Minibinder designs against an EthD family reductase

The target is an EthD family reductase from Actinomycetes.

Target sequence: MYTIVILTRPMAGMGREDFLEHYRTTHYDLATKIPGLLYYQQAEVAHGAEGWGVGDEAFPTHVGLSTYTFASREDAEAGFASAEGVAVDADTGTFMDWPSVLFAPATVIQSFGSPV

Starting binder sequence: DEDEDEDEDEDDGNIIDLMARMFRLMRRLKNGEADAGDPSVRTRIRSLAKRAERLGMLSAAAALLSFLQ

Structure prediction before any mutation:
Amino acid sequence: MYTIVILTRPMAGMGREDFLEHYRTTHYDLATKIPGLLYYQQAEVAHGAEGWGVGDEAFPTHVGLSTYTFASREDAEAGFASAEGVAVDADTGTFMDWPSVLFAPATVIQSFGSPV
Amino acid sequence: DEDEDEDEDEDDGNIIDLMARMFRLMRRLKNGEADAGDPSVRTRIRSLAKRAERLGMLSAAAALLSFLQ
Repeated sequence: MYTIVILTRPMAGMGREDFLEHYRTTHYDLATKIPGLLYYQQAEVAHGAEGWGVGDEAFPTHVGLSTYTFASREDAEAGFASAEGVAVDADTGTFMDWPSVLFAPATVIQSFGSPV
Repeated sequence: DEDEDEDEDEDDGNIIDLMARMFRLMRRLKNGEADAGDPSVRTRIRSLAKRAERLGMLSAAAALLSFLQ
């Protein structure tokens, strides 16, 4: 199992609600079409007094948390290189702040529980 | 040859490794940990962006290239 965890924030001038609406509609529809994708999850990150008690609040300024899970690294490579993966990249450029994206590809060590 | 320095290692890694390197560099540029005025950093920006363009990742490439302006 190979997973990619991505933290995102709105592009300059976009409000949180507009970001989340695009994220959960257009971006979700594009992302779920990626070939070889076994599991995809979107989550809204809790901020500030809601859950992240960081000093200057610099680190958890992100709004969206995405998880893309594939059977292997090779499958993830093929999925992101596909026409569908290219479409997700193009959509990301319409609403996400690219320089602040945190991108964490990872080999899954263990899993427990049921899909949500 | 300006294409070959670090790109050979990064191309052997795949699109996922390329994306990870692009995001890491952009974060460092945004945080001031890398200097876009440094010729070696500018070469790396262009190299990574060119590879991203070849894979159709035009939005990511444009974001990285914006640091050269």

All structures and binding effects described here are computed, and none has been measured.

The first design makes the mutation A63M in helix 4 of the binder, where the alanine rests against the target's W98. Predicted binding after A63M is on par with that of the starting binder, which remains the reference. Methionine still touches W98, while the binder's S59 and A60 lose backbone hydrogen bonds to the target's D89. The longer side chain appears to fit without adding anything useful.

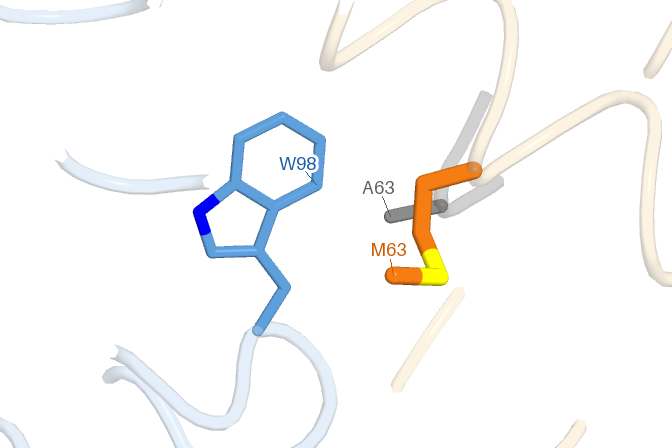
A63M beside the target's W98, with the old side chain in gray, the new one in orange and target residues in blue. Dashes in these pictures mark polar contacts in a single prediction; a bond that most other predictions lack is treated as absent in the text.

G56F replaces a loop glycine that only grazes the target's V86 and D89. Introducing it is predicted to lower binding sharply, and it is dropped. The model cannot place this binder on the target with any certainty. The loop may need glycine's backbone freedom, or may have no room for a ring.

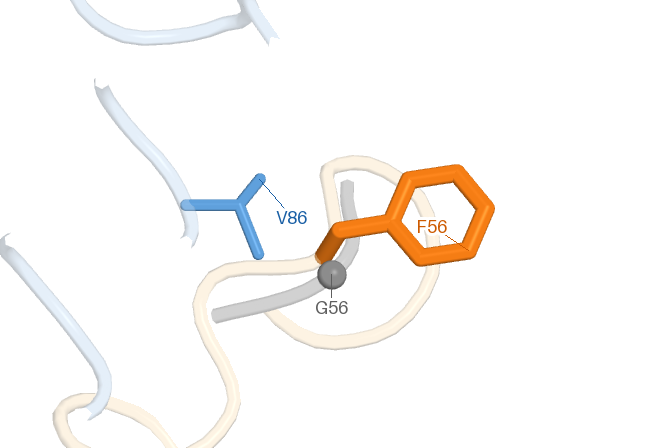
G56F with the target's V86.

R27N shortens an arginine in the binder's helix 2 that lies against the target's L102. In this variant the modelled interaction is preserved, and the reference is unchanged. Asparagine gives up L102 and hydrogen bonds to the backbone of the target's P99, apparently an even trade.

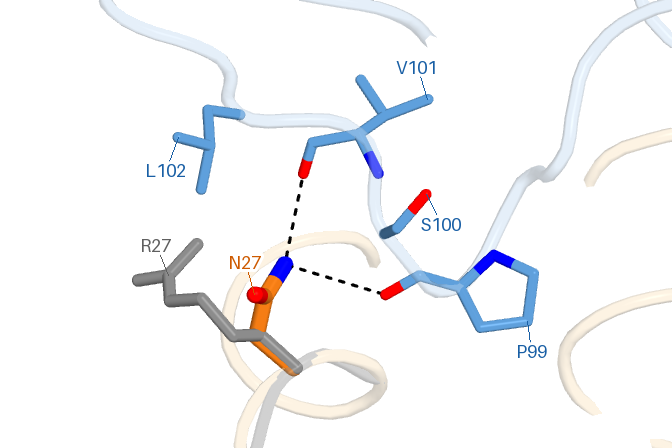
R27N with target residues P99, S100, V101 and L102.

The next design pairs I16M with K30Y, both in helix 2. The isoleucine nestles among the target's I4, A76, E77, F80, F103 and P105. The lysine forms a salt bridge with the target's D97, touches P99 and sits near the like charge of R9. Predicted binding is worse than that of the reference, so neither mutation is kept. No reliable bound structure emerges, and either a changed fit in the largely hydrophobic pocket or the removal of the charge could be responsible.

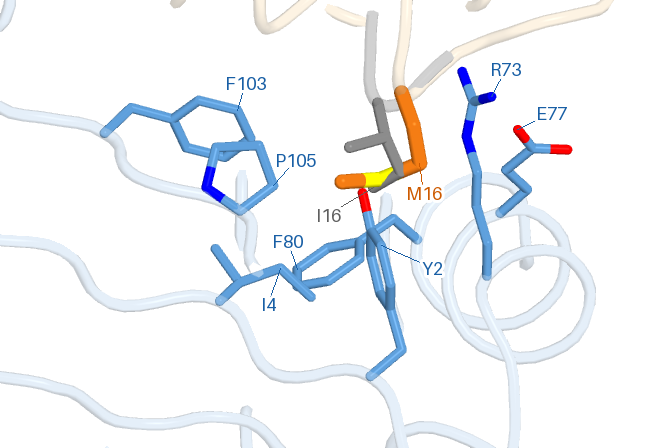
I16M among target residues including I4, E77, F80, F103 and P105.

G13S alters a loop glycine that just reaches the target's E77, and the accompanying F23E replaces a helix 2 phenylalanine lying on the target's W98, V101 and F103. Introducing the pair is expected to lower binding, and the reference stands. The binder's placement becomes uncertain, so there are no contacts to explain the loss or to assign it to one mutation.

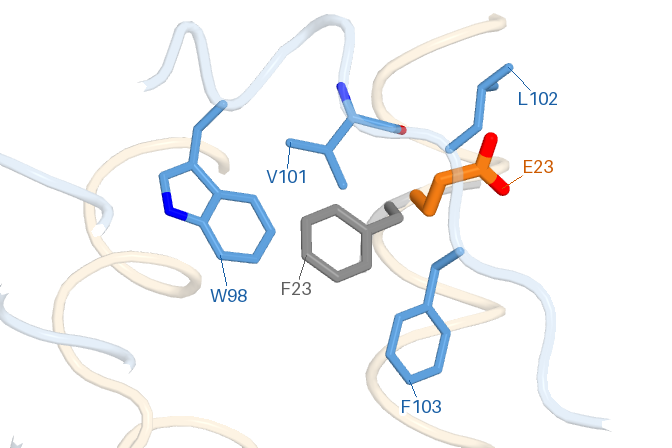
F23E with the target's W98, V101, L102 and F103.

I16A, made alone, trims the isoleucine held between the target's I4, A76, E77, F80, F103 and P105. The computed interaction is greatly weakened, and the mutation is discarded. No dependable binding mode is found. A methyl group probably leaves most of the pocket empty, which suggests that this isoleucine anchors the binder.

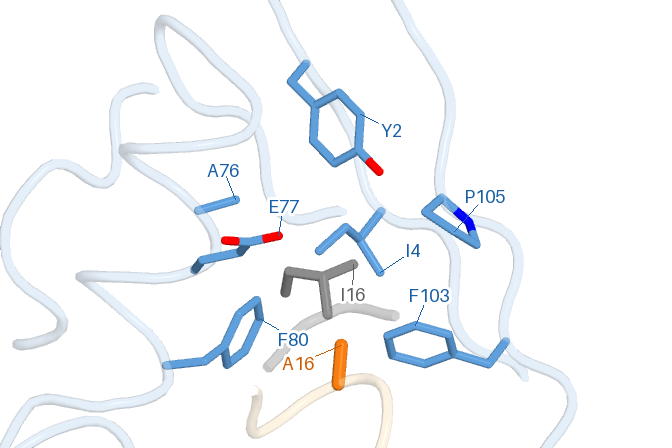
I16A among target residues including I4, A76, E77, F80, F103 and P105.

N14S changes the loop residue just ahead of helix 2, an asparagine that touches and hydrogen bonds to the target's E77. Predicted binding after N14S is better than that of the reference, and this design takes its place. Serine hydrogen bonds to both R73 and E77 of the target. The binder's I16 also gains a contact with the target's Y2 and a backbone hydrogen bond to E77. Serine is well suited to capping a helix, and its small size may let the helix end settle closer to the glutamate.

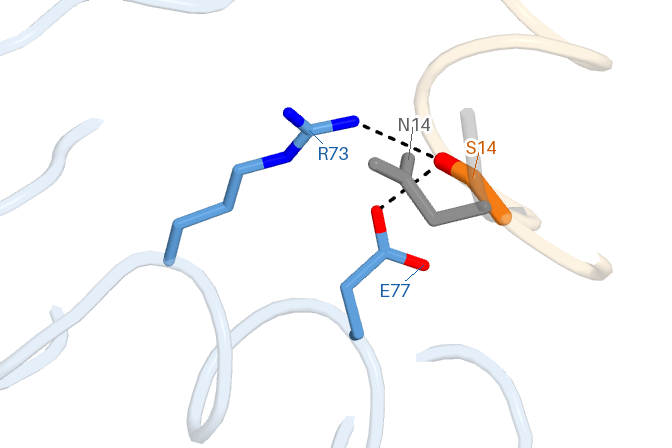
N14S with the target's R73 and E77.

On this background, F23D puts an aspartate in place of the ring that covers the target's W98, V101 and F103. Introducing it is predicted to leave binding intact, and the N14S design remains the reference. Aspartate touches the target's L102 and F103, while the binder's I15 loses its packing against the target's E77. Position 23 seems not to need an aromatic ring, and charge alone is an unlikely explanation for the earlier result with G13S and F23E.

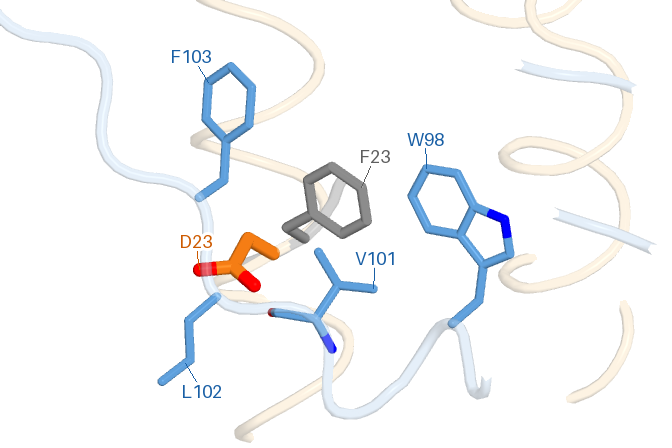
F23D with the target's W98, V101, L102 and F103.

I16V removes a methyl group from the isoleucine, which now contacts the target's Y2, I4, A76, E77, F103 and P105. It comes with M57Q, at a loop methionine resting on the target's D89. The modelled interaction in this variant is much weaker, and both mutations are set aside. The complex is too uncertain to interpret. An underfilled pocket would agree with I16A, but the polar glutamine may contribute too.

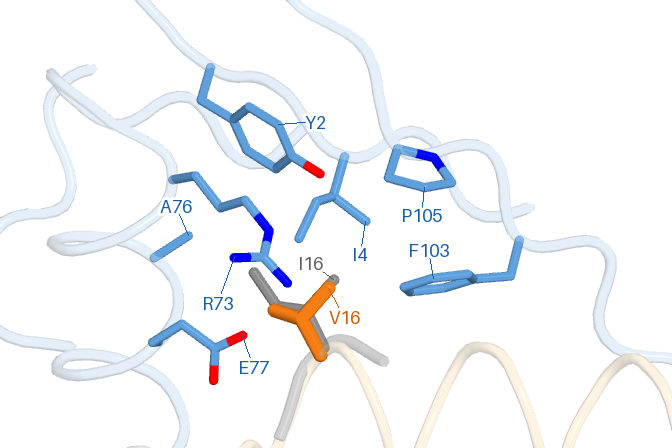
I16V among target residues including Y2, I4, A76, E77, F103 and P105.

G56V and S59V place valines in the loop and near the start of helix 4. The glycine lightly brushes the target's V86 and D89, while the serine hydrogen bonds to D89, W98 and the backbone of G93. Predicted binding is far worse than that of the reference, which is retained. The model settles on no convincing arrangement. Valine has neither glycine's flexibility nor serine's hydroxyl, and either loss could matter.

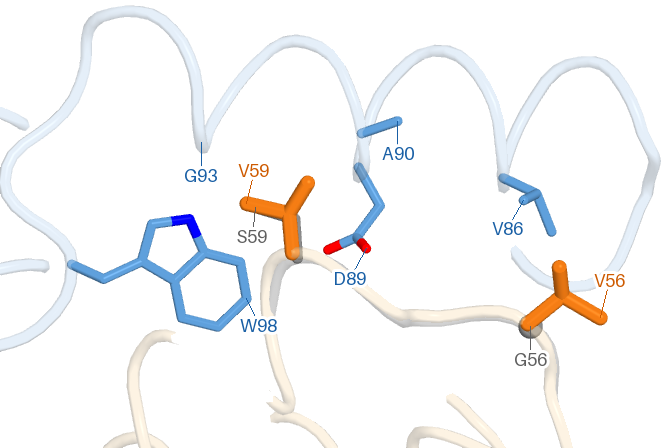
G56V and S59V with the target's V86, D89, A90, G93 and W98.

A20E lengthens a helix 2 alanine that touches the target's F103. Introducing it is expected to leave binding much as it is, and it is not adopted. Glutamate reaches both F103 and P105 of the target, and the binder's M22 picks up W98, but the binder's K30 lets go of D97 and P99. The gains and losses may cancel, and that salt bridge looks dispensable here.

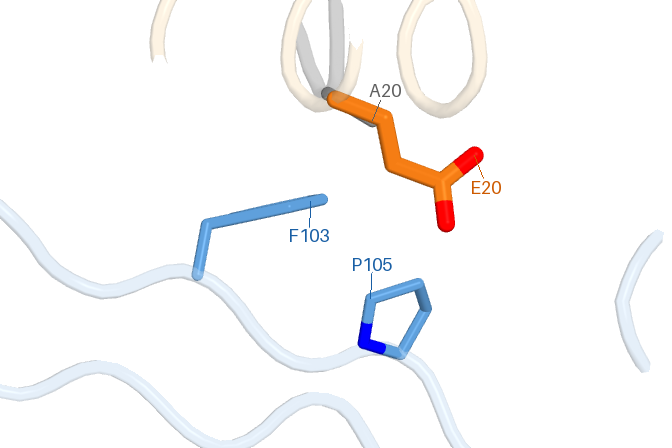
A20E with the target's F103 and P105.

I16K replaces the isoleucine in the pocket lined by the target's Y2, I4, A76 and F103, and F23M replaces the ring on W98, V101 and F103. In this variant the computed interaction is severely weakened, and neither mutation is carried forward. No trustworthy complex is obtained. Burying a lysine among nonpolar side chains is the likelier cause, although the design does not isolate it.

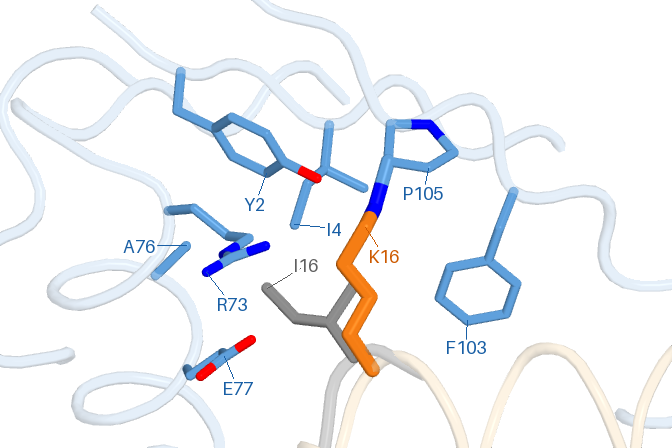
I16K among target residues including Y2, I4, A76, E77, F103 and P105.

F23M is next combined with A63V, changing two binder residues that both touch the target's W98. Predicted binding is worse than that of the reference, and the pair is dropped. Methionine keeps the phenylalanine's partners and valine adds the target's P99, but the binder's S59 loses its packing and backbone hydrogen bond with D89. Branched valine might shift helix 4. However, A63M loses the same contacts at no apparent cost, so they do not settle the cause.

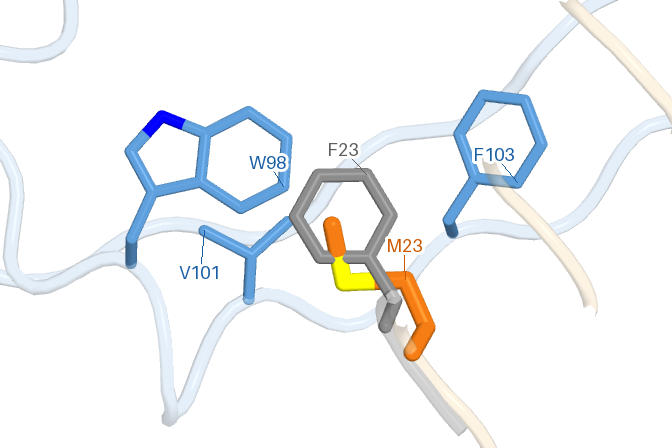
F23M with the target's W98, V101 and F103.

K30L removes the lysine that pairs with the target's D97, and S59R replaces the serine bonded to D89, G93 and W98. Introducing both is predicted to lower binding substantially, so the reference holds. Leucine keeps only the target's P99. Arginine retains G93 but loses D89 and W98, and the binder's M57 also parts from D89. Since A20E tolerates losing the salt bridge, the more plausible culprit is a large arginine in a site that fits serine.

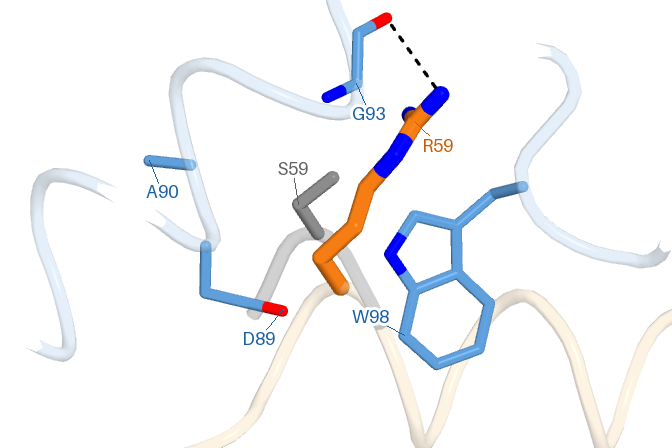
S59R with the target's D89, A90, G93 and W98.

F23N and K30Q put neutral amides in place of the ring on the target's W98, V101 and F103 and the lysine paired with D97. The modelled interaction is preserved, and the reference again stays. Asparagine touches the target's F103 and hydrogen bonds to the backbone of V101, while glutamine rests on P99. The binder's D17 gains a salt bridge to the target's R73, and its M19 reaches W98. These new contacts may make up for those lost.

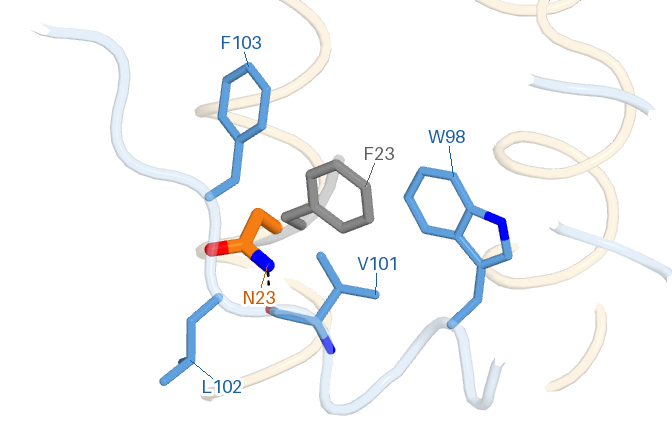
F23N with the target's W98, V101, L102 and F103.

I15P changes the first residue of helix 2, which contacts the target's E77, F80 and A81, and F23V shrinks the side chain over W98, V101 and F103. Predicted binding is better than that of the reference, and this design succeeds it, carrying N14S along. Proline sits on the target's F80 and A81, and valine on V101 and F103. The binder's D17 pairs with R73, though near the like charge of E77, and its M19 reaches W98. Meanwhile the binder's S14 loses R73, I16 loses Y2 and M57 loses D89. Proline often stabilizes a helix's first turn, and valine may allow a closer approach, but their contributions cannot be separated.

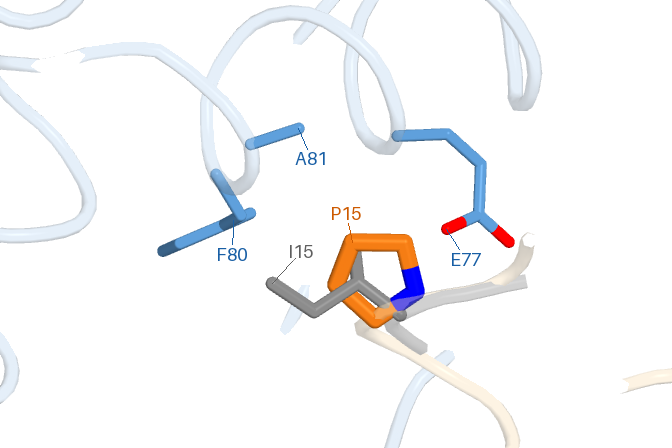
I15P with the target's E77, F80 and A81.

K30R exchanges the lysine beside the target's D97, P99 and R9 for arginine, and M57L replaces a loop methionine that now scarcely reaches D89. Introducing them is predicted to raise binding, and both enter the reference. Arginine keeps the lysine's contacts, including the salt bridge, while leucine lies against D89. The binder's I16 adds the target's F80, V23 adds W98, and A60 forms a backbone hydrogen bond to D89. The whole binder seems to seat more snugly, though neither mutation can be credited alone.

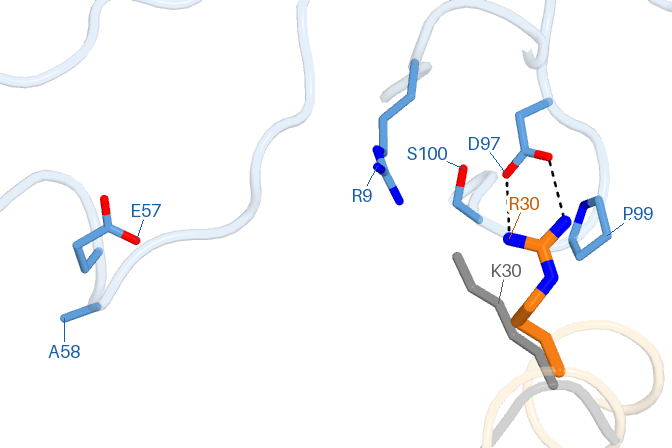
K30R with target residues including R9, D97, P99 and S100.

This last design is the best overall. It carries N14S, I15P, F23V, K30R and M57L, has a confidently modelled interface, and is predicted to bind far better than the starting binder.

Final binder sequence: DEDEDEDEDEDDGSPIDLMARMVRLMRRLRNGEADAGDPSVRTRIRSLAKRAERLGLLSAAAALLSFLQ

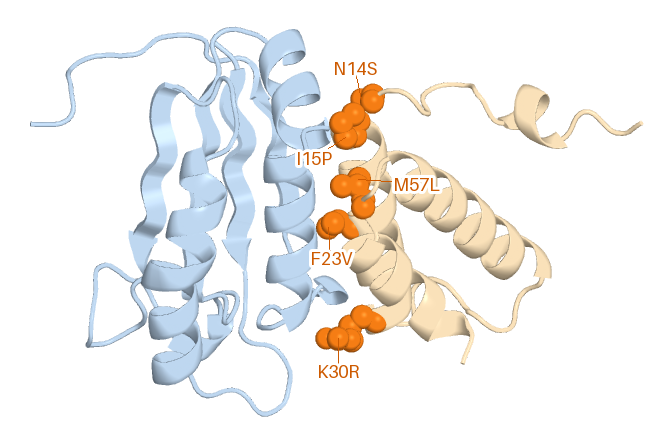
The final complex, with the target in pale blue, the binder in pale orange and side chains that differ from the start as orange spheres.

For this target, the predictions favor isoleucine at binder position 16, filling the pocket around the target's I4, A76, F80, F103 and P105. Every design that replaces it fares worse, although only alanine is tested alone. Just ahead of it, they favor serine at 14 to hydrogen bond with the target's E77, and the best design has proline at 15 against F80 and A81.

At the start of helix 4, the predictions favor keeping G56 and S59, with the binder's backbone hydrogen bonding to the target's D89 and the serine also reaching G93 and W98. Bulky replacements at these two positions are best avoided, with the clearest evidence at 56. Between these two ends of the interface, the binder's M19, V23, M26, A60, A63 and F67 cover the target's W98, P99, V101 and F103 with nonpolar side chains, though position 23 also accepts aspartate or asparagine. Binder positions 20 and 27 tolerate the polar substitutions tried. Arginine at 30 with leucine at 57 is the favored combination, even though the salt bridge to the target's D97 does not appear essential.